How does an antibody grip a surface where greasy side chains lie among acidic ones? It has to cover the hydrocarbon without stranding charges or backbone groups away from water. That is the problem posed by the strands, loops and helix of this site on the HicB protein from Cyanophyceae.

The target sequence is: MQYKGYEAVIEYDENDRLFFGRVINIEDIIVFDGLSVDELEQAFKTVIEQYLTDCQTLNKNPNQPTYSLSSHER

Our starting antibody Fv is: VH: QVQLVQSGAEVKKPGASVKVSCKASGYTFGYGYMNWMRQAPGQGLEWMGWISLYSGITKYADKFQGRVTFTLDTSISTAYMELSRLRSDDTAVYYCARLNLPKGGEVYWGQGTLVTVSS VL: DVVMTQSPLSLPVTLGQPASISCRSSQSLLYSDGSDLLHWYLQKPGQSPQLLIYKASKRASGVPDRFSGSGSGTDFTLKISRVEAEDVGVYYCMQDIGASHTFGQGTKLEIK

Here is the predicted structure of the unmutated complex.
């Protein structure tokens, strides 16, 4: 799942019937959830938009995704 | 600045319920998760569950399933934890915390609320 | 649920000497992006817990470099290169690889 250059991995918890998402390849911890794929996609976009807004309010550069397996990508 | 302020200490009898509030100030109420933990006297931290600040979806630790309820009042940026059918071993300090904020390496905990359950 | 096991549970240390705390999980905490979802907290006497190390090895904001974290998968270590009086408290590891979170039992660090 991708939005504005951020990528998330999705897991389904059968016990709670809940989709759980985690943004990957960043230092900050960004997680979200939804009861359906559509809700999960909306939650992802909303969380990223709020993250970017919070970074602007704090005068902090948002983390950009990095891949830990290649030094030239750092 | 982000701050979590919890309601004051409570004394309860076995079989009663308690509702602890956690008021957030700052920009963090609207997405992410409010986590609830407790710590019995002289004991370690115990995770009770979370509530999604975006969706209101809850996850409860198995031990508390059926006895705990998390709710939100977004109009006053406040989260609530209610624990029912209290027992003496529910005596603990209860914490709310934001453990997954978009500030790398930063988390925020409330000051804790002592709940004492005694006959 | 993921069980988190710390050792030792009590750690008396001479001021200025190194300290080491172990944390073991019942299942791998290595996530698909190569990060280990294991975090270390310190609870000083009379205070709420504070984050020390996140993702196994990354120091939280304002944490001195005498604190370091290492390990991957199921075995993790927190090290203090030189213990200071302000380091007294209870250290917890915590995992968040799934929707459920768990803490280790805690390690009480004391100056002997």

Every structure and effect on binding here is a computed estimate, plausible perhaps, but never measured. Numbering runs sequentially along each chain. Binder residues are marked heavy or light, and all others are the target's. Each step is compared with the parent sequence, the best design so far.

Heavy Tyr31 lies against target Val47, Gln50 and Asp54, while light Lys55 hydrogen-bonds to the backbone of Ile26 and Glu27. Is heavy Y31R with light K55Y affinity-enhancing, affinity-reducing or neutral? Affinity-reducing, by prediction. No reliable pose emerges, so we cannot trace the cause.

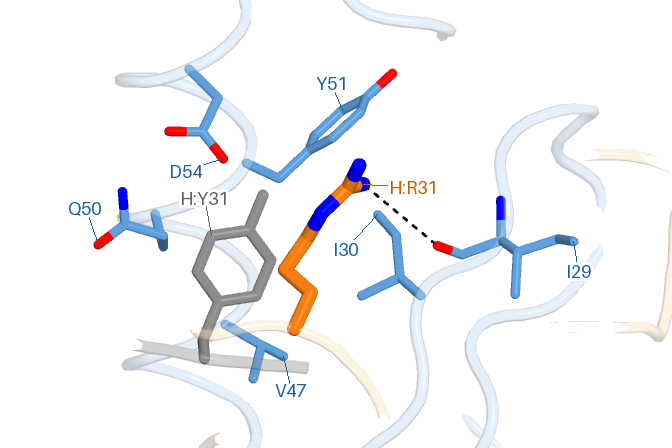
Heavy Y31R by target Val47, Gln50 and Asp54, with the old side chain gray, the new orange and target residues blue. The close-ups each come from a single predicted structure, whose polar contacts are dashed; the text counts only contacts that most of the models share.

Heavy Ile57 rests on target Leu18, Gly34 and Leu35. Is the interaction likely to be reinforced by heavy I57Y? No, it is predicted to stay as it is. The ring still covers both leucines, apparently doing the same job, and we keep isoleucine.

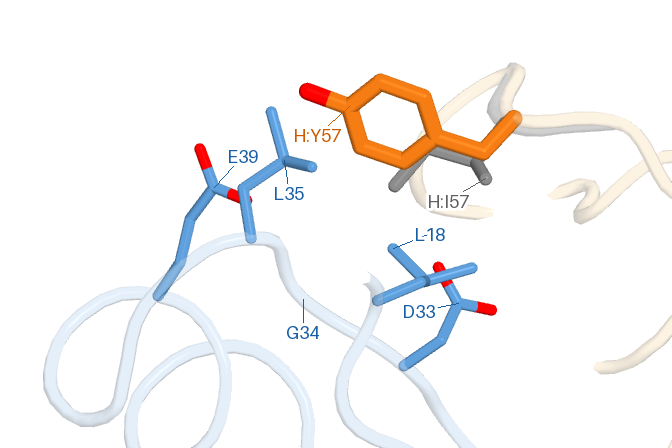
Heavy I57Y by target Leu18, Gly34 and Leu35.

Heavy Pro102, in CDR-H3, touches target Tyr51. Could heavy P102I boost binding? Yes, the predicted gain is large, and we carry it forward. Isoleucine meets Ile29, and their backbones hydrogen-bond. Proline has no amide hydrogen and restricts the backbone, so replacing it plausibly lets the loop pair with this strand. Heavy Thr28 also gains a hydrogen bond to Asp54, and heavy Glu106 a salt bridge to Lys60.

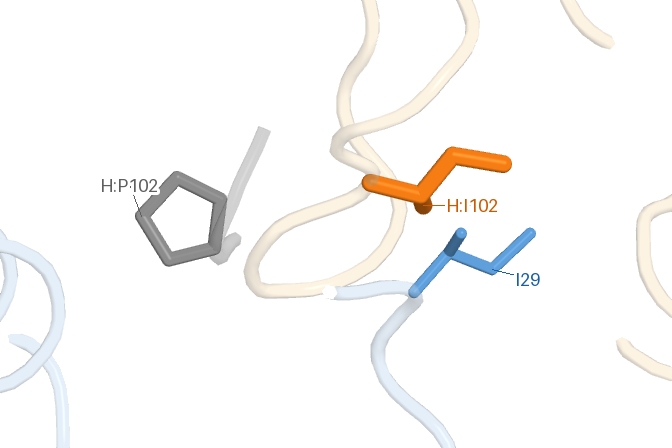
Heavy P102I by target Ile29, with the old binder laid onto the new pose.

Light Tyr31 contacts target Val9, Arg22 and Ile24 and hydrogen-bonds to Glu11; heavy Ile57 covers Leu18 and Leu35. Is the binder improved by light Y31W with heavy I57Y? It appears not; modelled binding worsens. Heavy Tyr57 keeps both leucines, but tryptophan loses Ile24 and the Glu11 bond. Since heavy I57Y alone is neutral, tryptophan is the likelier cause.

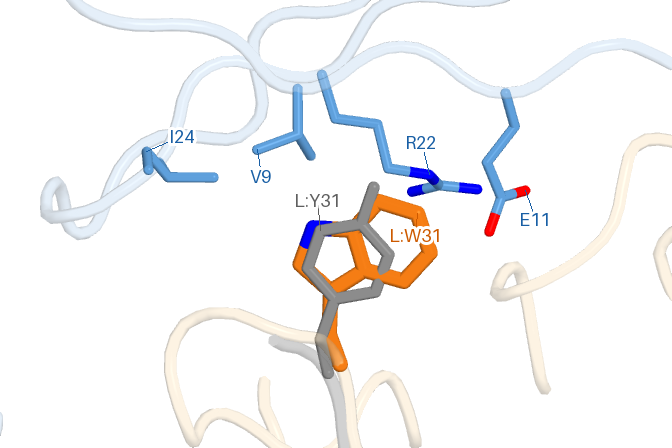
Light Y31W by target Val9, Glu11, Arg22 and Ile24.

Heavy Ile102 lies along target Ile29, backbone to backbone. Would heavy I102Y bind more tightly or more loosely than the parent sequence? Far more loosely, the prediction says. The ring may be too bulky here, though without a dependable pose that is a guess.

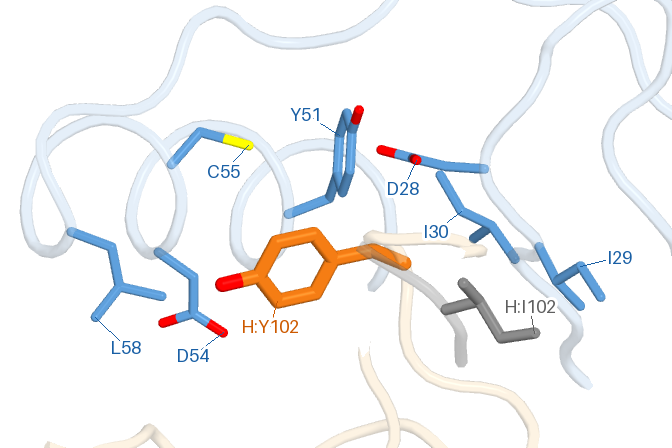
Heavy I102Y laid onto the earlier design's pose, by target Ile29, Ile30 and Tyr51.

Heavy Tyr33 covers target Phe20 and Val31 through Asp33, hydrogen-bonding to Phe32 and Asp33; heavy Leu101 touches Ile30. Do heavy Y33F and L101N together favour or disfavour binding? They favour it in the model, and both stay. Phenylalanine keeps the packing without the hydroxyl, while asparagine bonds to the backbones of Ile29 and Val31. Better pairing with the strand may explain the gain, but neither swap is tested alone.

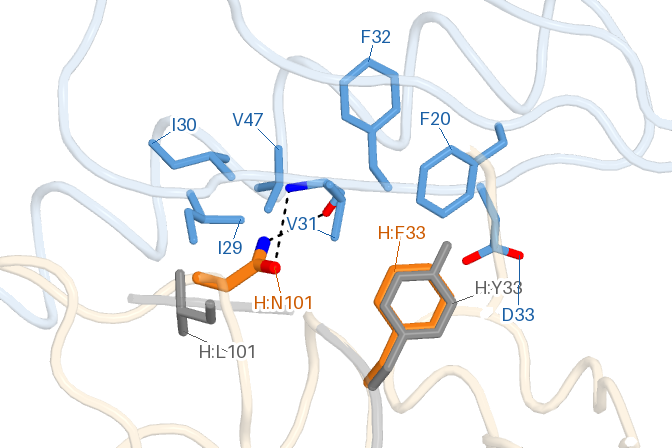
Heavy Y33F and L101N by target Phe20 and Ile29 through Asp33.

Heavy Phe33 now covers that patch, and the backbone of light Gly98 bonds to target Arg22. How would you classify heavy F33V with light G98W? As affinity-reducing, by prediction. Tryptophan reaches Glu11 and Phe20 but gives up the Arg22 bond, and valine finds no lasting contact. Either loss could matter.

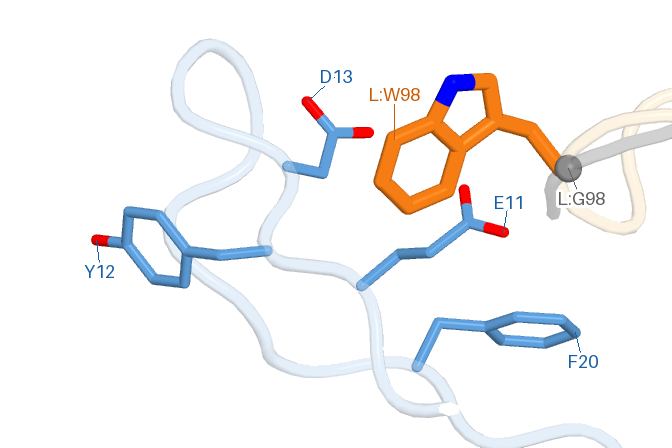
Light G98W by target Glu11 and Phe20.

Return to heavy Phe33, on target Phe20 and Val31 through Asp33. Is heavy F33V alone likely to reinforce the interaction? No, it is predicted to undermine it. Valine only grazes Asp33, so it seems to surrender the ring's packing and offer nothing in return.

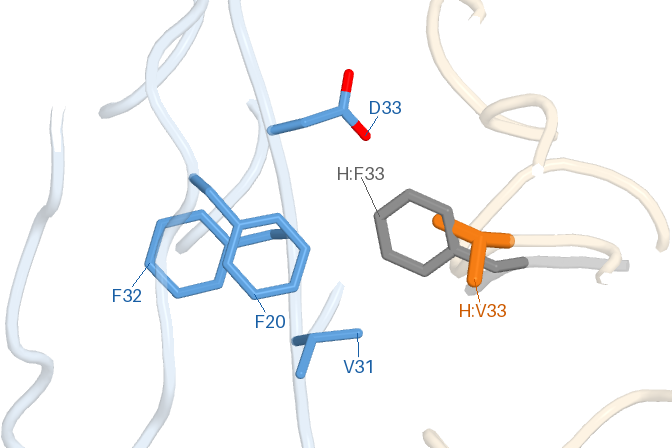
Heavy F33V by target Phe20, Val31, Phe32 and Asp33.

Heavy Lys59 forms salt bridges with target Asp13 and Asp16, and light Tyr31 spans Val9, Glu11, Arg22 and Ile24. Could heavy K59S with light Y31D boost binding? No, computed binding falls steeply. Serine hydrogen-bonds to Asp16, and the new aspartate pairs with Arg22, which light Asp96 then loses. That looks like poor payment for the lysine's charge and the tyrosine's ring.

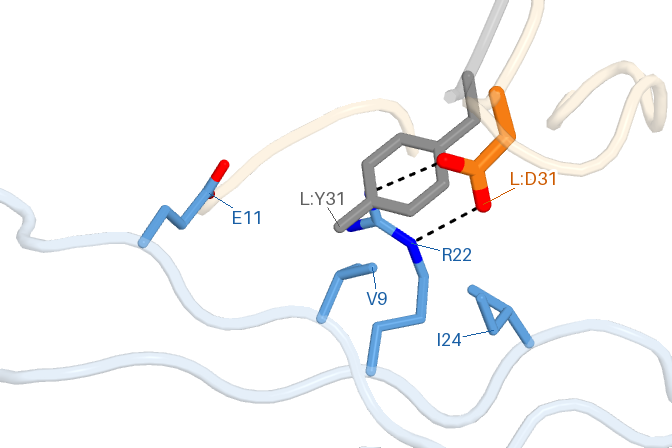
Light Y31D by target Glu11 and Arg22.

Heavy Lys103 pairs with target Asp28 and reaches Cys55, Lys60 and Asn61, while heavy Phe33 holds its patch around Val31. Is the binder improved by heavy F33P with heavy K103L? It appears so; predicted binding strengthens, and both enter the parent sequence. Proline keeps only Val31, leucine settles against Tyr51, and heavy Asn101 loses its Ile29 bond. Hydrophobic burial by leucine or loop stiffening by proline may outweigh the losses; we cannot separate them.

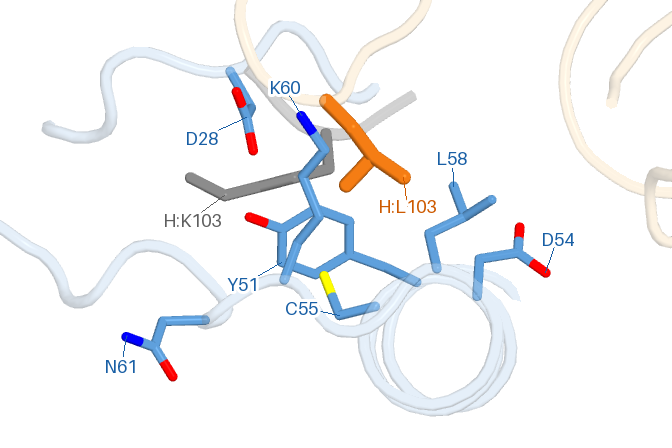
Heavy K103L by target Asp28, Tyr51 and Lys60.

Heavy Asn100 touches target Val31, and light Leu37 touches Arg22. Would heavy N100L with light L37Y bind more tightly or more loosely? More loosely, in the model. Both keep their partners, but the salt bridges from heavy Glu106 to Lys60 and light Asp96 to Arg22 disappear, suggesting that the replacements disturb their neighbours.

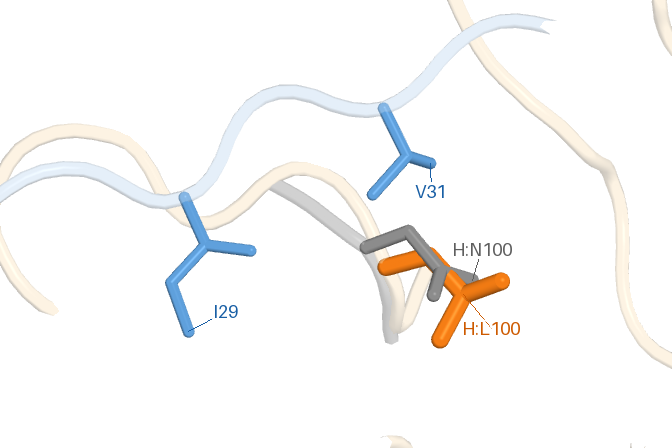
Heavy N100L by target Ile29 and Val31.

Heavy Gly32 brushes target Val31, and heavy Ile57 sits on Gly34 and Leu35. Do heavy G32V and I57Y favour or disfavour binding? They strongly disfavour it, by prediction. Valine makes no stable contact, tyrosine bonds to Asp16, and heavy Lys59 loses Asp13. Because an earlier parent tolerates this tyrosine, the loop may need glycine's small size or flexibility.

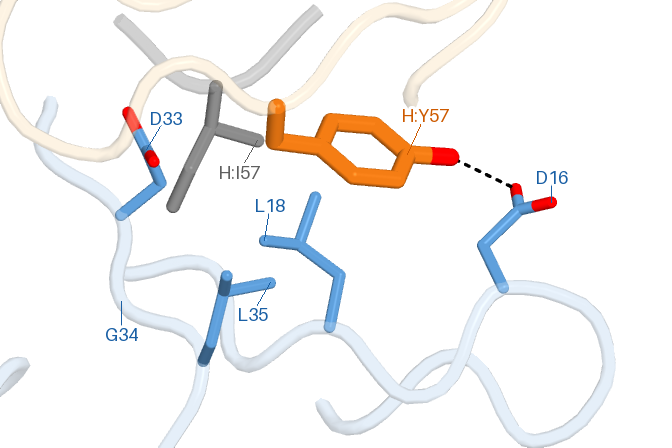
Heavy I57Y by target Asp16, Leu18 and Leu35.

Heavy Leu103 leans on target Tyr51, while light Tyr54, in the framework, skims Glu27. Does heavy L103Y with light Y54T enhance affinity, reduce it or do neither? The prediction is neutral, so the parent stands. The new ring adds Asp28, Ile30 and Asp54, threonine grazes Ile29, and light Tyr31 loses its Glu11 bond. Gains and losses may cancel.

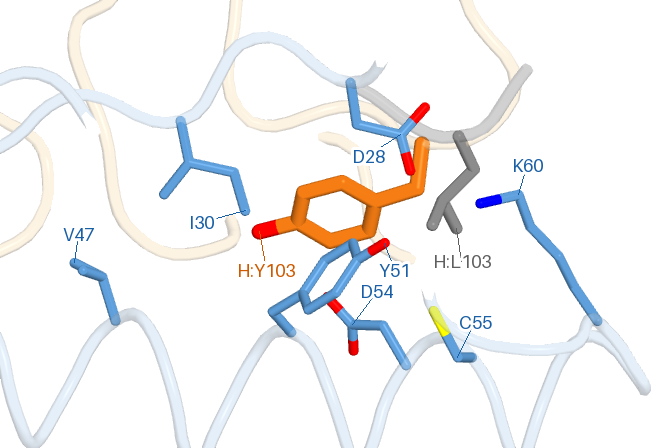
Heavy L103Y by target Asp28, Ile30, Tyr51 and Asp54.

Heavy Pro33 meets target Val31; light Asp33 touches Ile24 and bonds to the Asn25 backbone. Is heavy P33A with light D33Q likely to reinforce the interaction? No, it is expected to undermine it severely. Alanine loses Val31, and glutamine keeps Ile24 without the hydrogen bond. Each may remove a close fit.

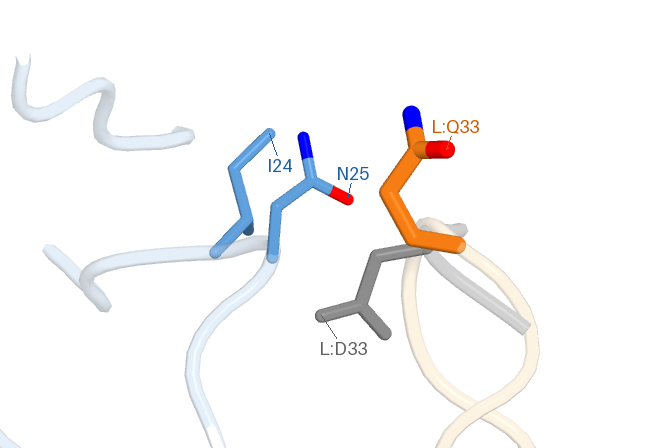
Light D33Q by target Ile24 and Asn25.

Consider light Asp33 by itself, holding target Ile24 and Asn25. Could light D33G boost binding? No, predicted binding drops. Glycine scarcely reaches Asn25, and light Tyr31 slips off Ile24, so aspartate probably both anchors the loop and positions its neighbour.

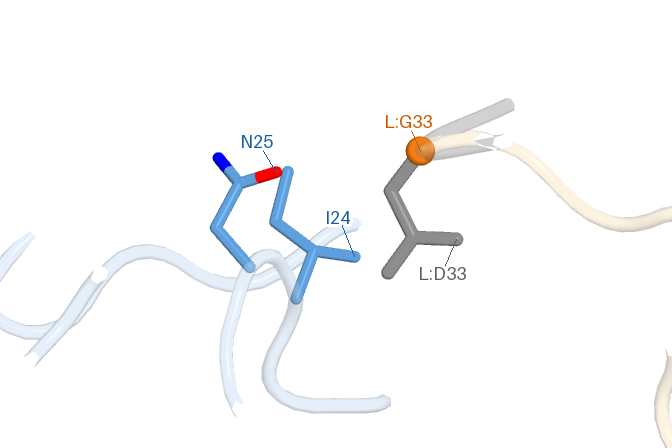
Light D33G by target Ile24 and Asn25.

Heavy Tyr54 lies on the target helix at Ala43 and Thr46, and light Ile97 just brushes Glu11 and Arg22. Is the binder improved by heavy Y54V with light I97M? It appears not; computed binding hardly changes, and neither is kept. Valine reaches the same helix residues, suggesting that a ring is unnecessary, while methionine finds no regular partner.

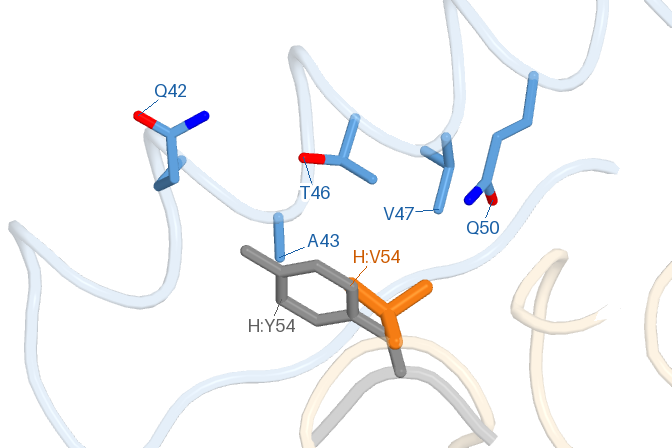
Heavy Y54V by target Ala43 and Thr46.

Heavy Trp50 presses against target Phe20 and Asp33, and heavy Leu103 against Tyr51. Would heavy W50N with heavy L103Y bind more tightly or more loosely? More loosely, by prediction. Tyrosine reaches Tyr51, Asp54 and Leu58, but asparagine loses touch with the target. Having seen heavy L103Y in a neutral pair, we suspect the missing indole.

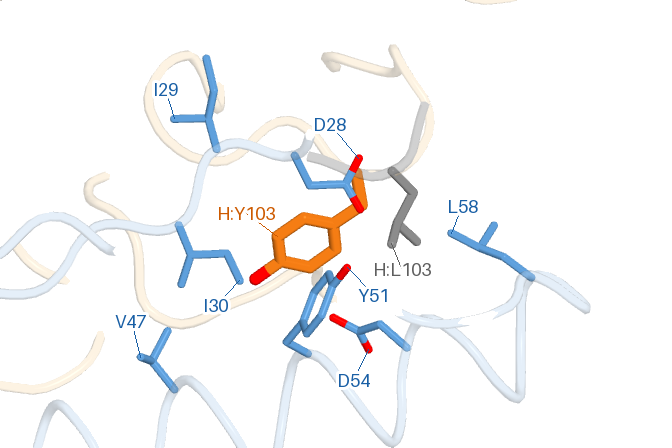
Heavy L103Y by target Tyr51, Asp54 and Leu58.

In this parent, heavy Asn101 only grazes target Ile29, and heavy Ile102 grazes Asp28 and Ile29. Do heavy N101A and I102E favour or disfavour binding? They disfavour it greatly in the model. Alanine rests on Ile29, while glutamate lies loosely by Asp28, Ile29, Ile30 and Tyr51. A carboxylate beside an acid and hydrophobic groups is plausibly costly, though the contacts alone do not explain so large a drop.

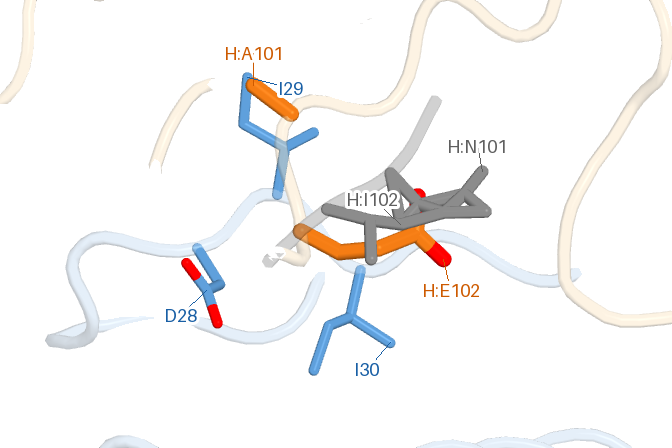
Heavy I102E and N101A by target Asp28, Ile29 and Ile30.

The best design overall carries heavy Y33P, L101N, P102I and K103L. It is predicted to bind far better than the start, with a confidently modelled interface.

Its sequence is: VH: QVQLVQSGAEVKKPGASVKVSCKASGYTFGYGPMNWMRQAPGQGLEWMGWISLYSGITKYADKFQGRVTFTLDTSISTAYMELSRLRSDDTAVYYCARLNNILGGEVYWGQGTLVTVSS VL: DVVMTQSPLSLPVTLGQPASISCRSSQSLLYSDGSDLLHWYLQKPGQSPQLLIYKASKRASGVPDRFSGSGSGTDFTLKISRVEAEDVGVYYCMQDIGASHTFGQGTKLEIK

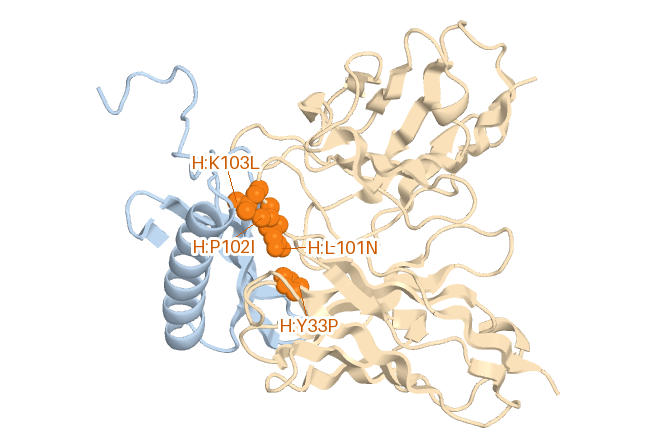
The whole final complex, with the target pale blue, the binder pale orange and side chains that differ from the start as orange spheres.

So what does this target want? The predictions favour a CDR-H3 that lies along target Ile29 to Val31. The clearest case is isoleucine at heavy 102, rather than proline, tyrosine or probably glutamate. Paired swaps support heavy Asn101, a hydrophobic heavy 103 against Tyr51, and a heavy 33 that reaches Val31, as proline and phenylalanine do but valine and alanine do not.

Around that centre, they favour keeping light Asp33 at Asn25 and, less directly, light Tyr31 at Glu11, heavy Trp50 on Phe20, heavy Lys59 by Asp13 and Asp16, and glycine at heavy 32. Heavy 54 and 57 seem more forgiving, accepting valine and tyrosine respectively. Extra bulk for its own sake is best avoided, since reaching more of this target does not by itself improve predicted binding.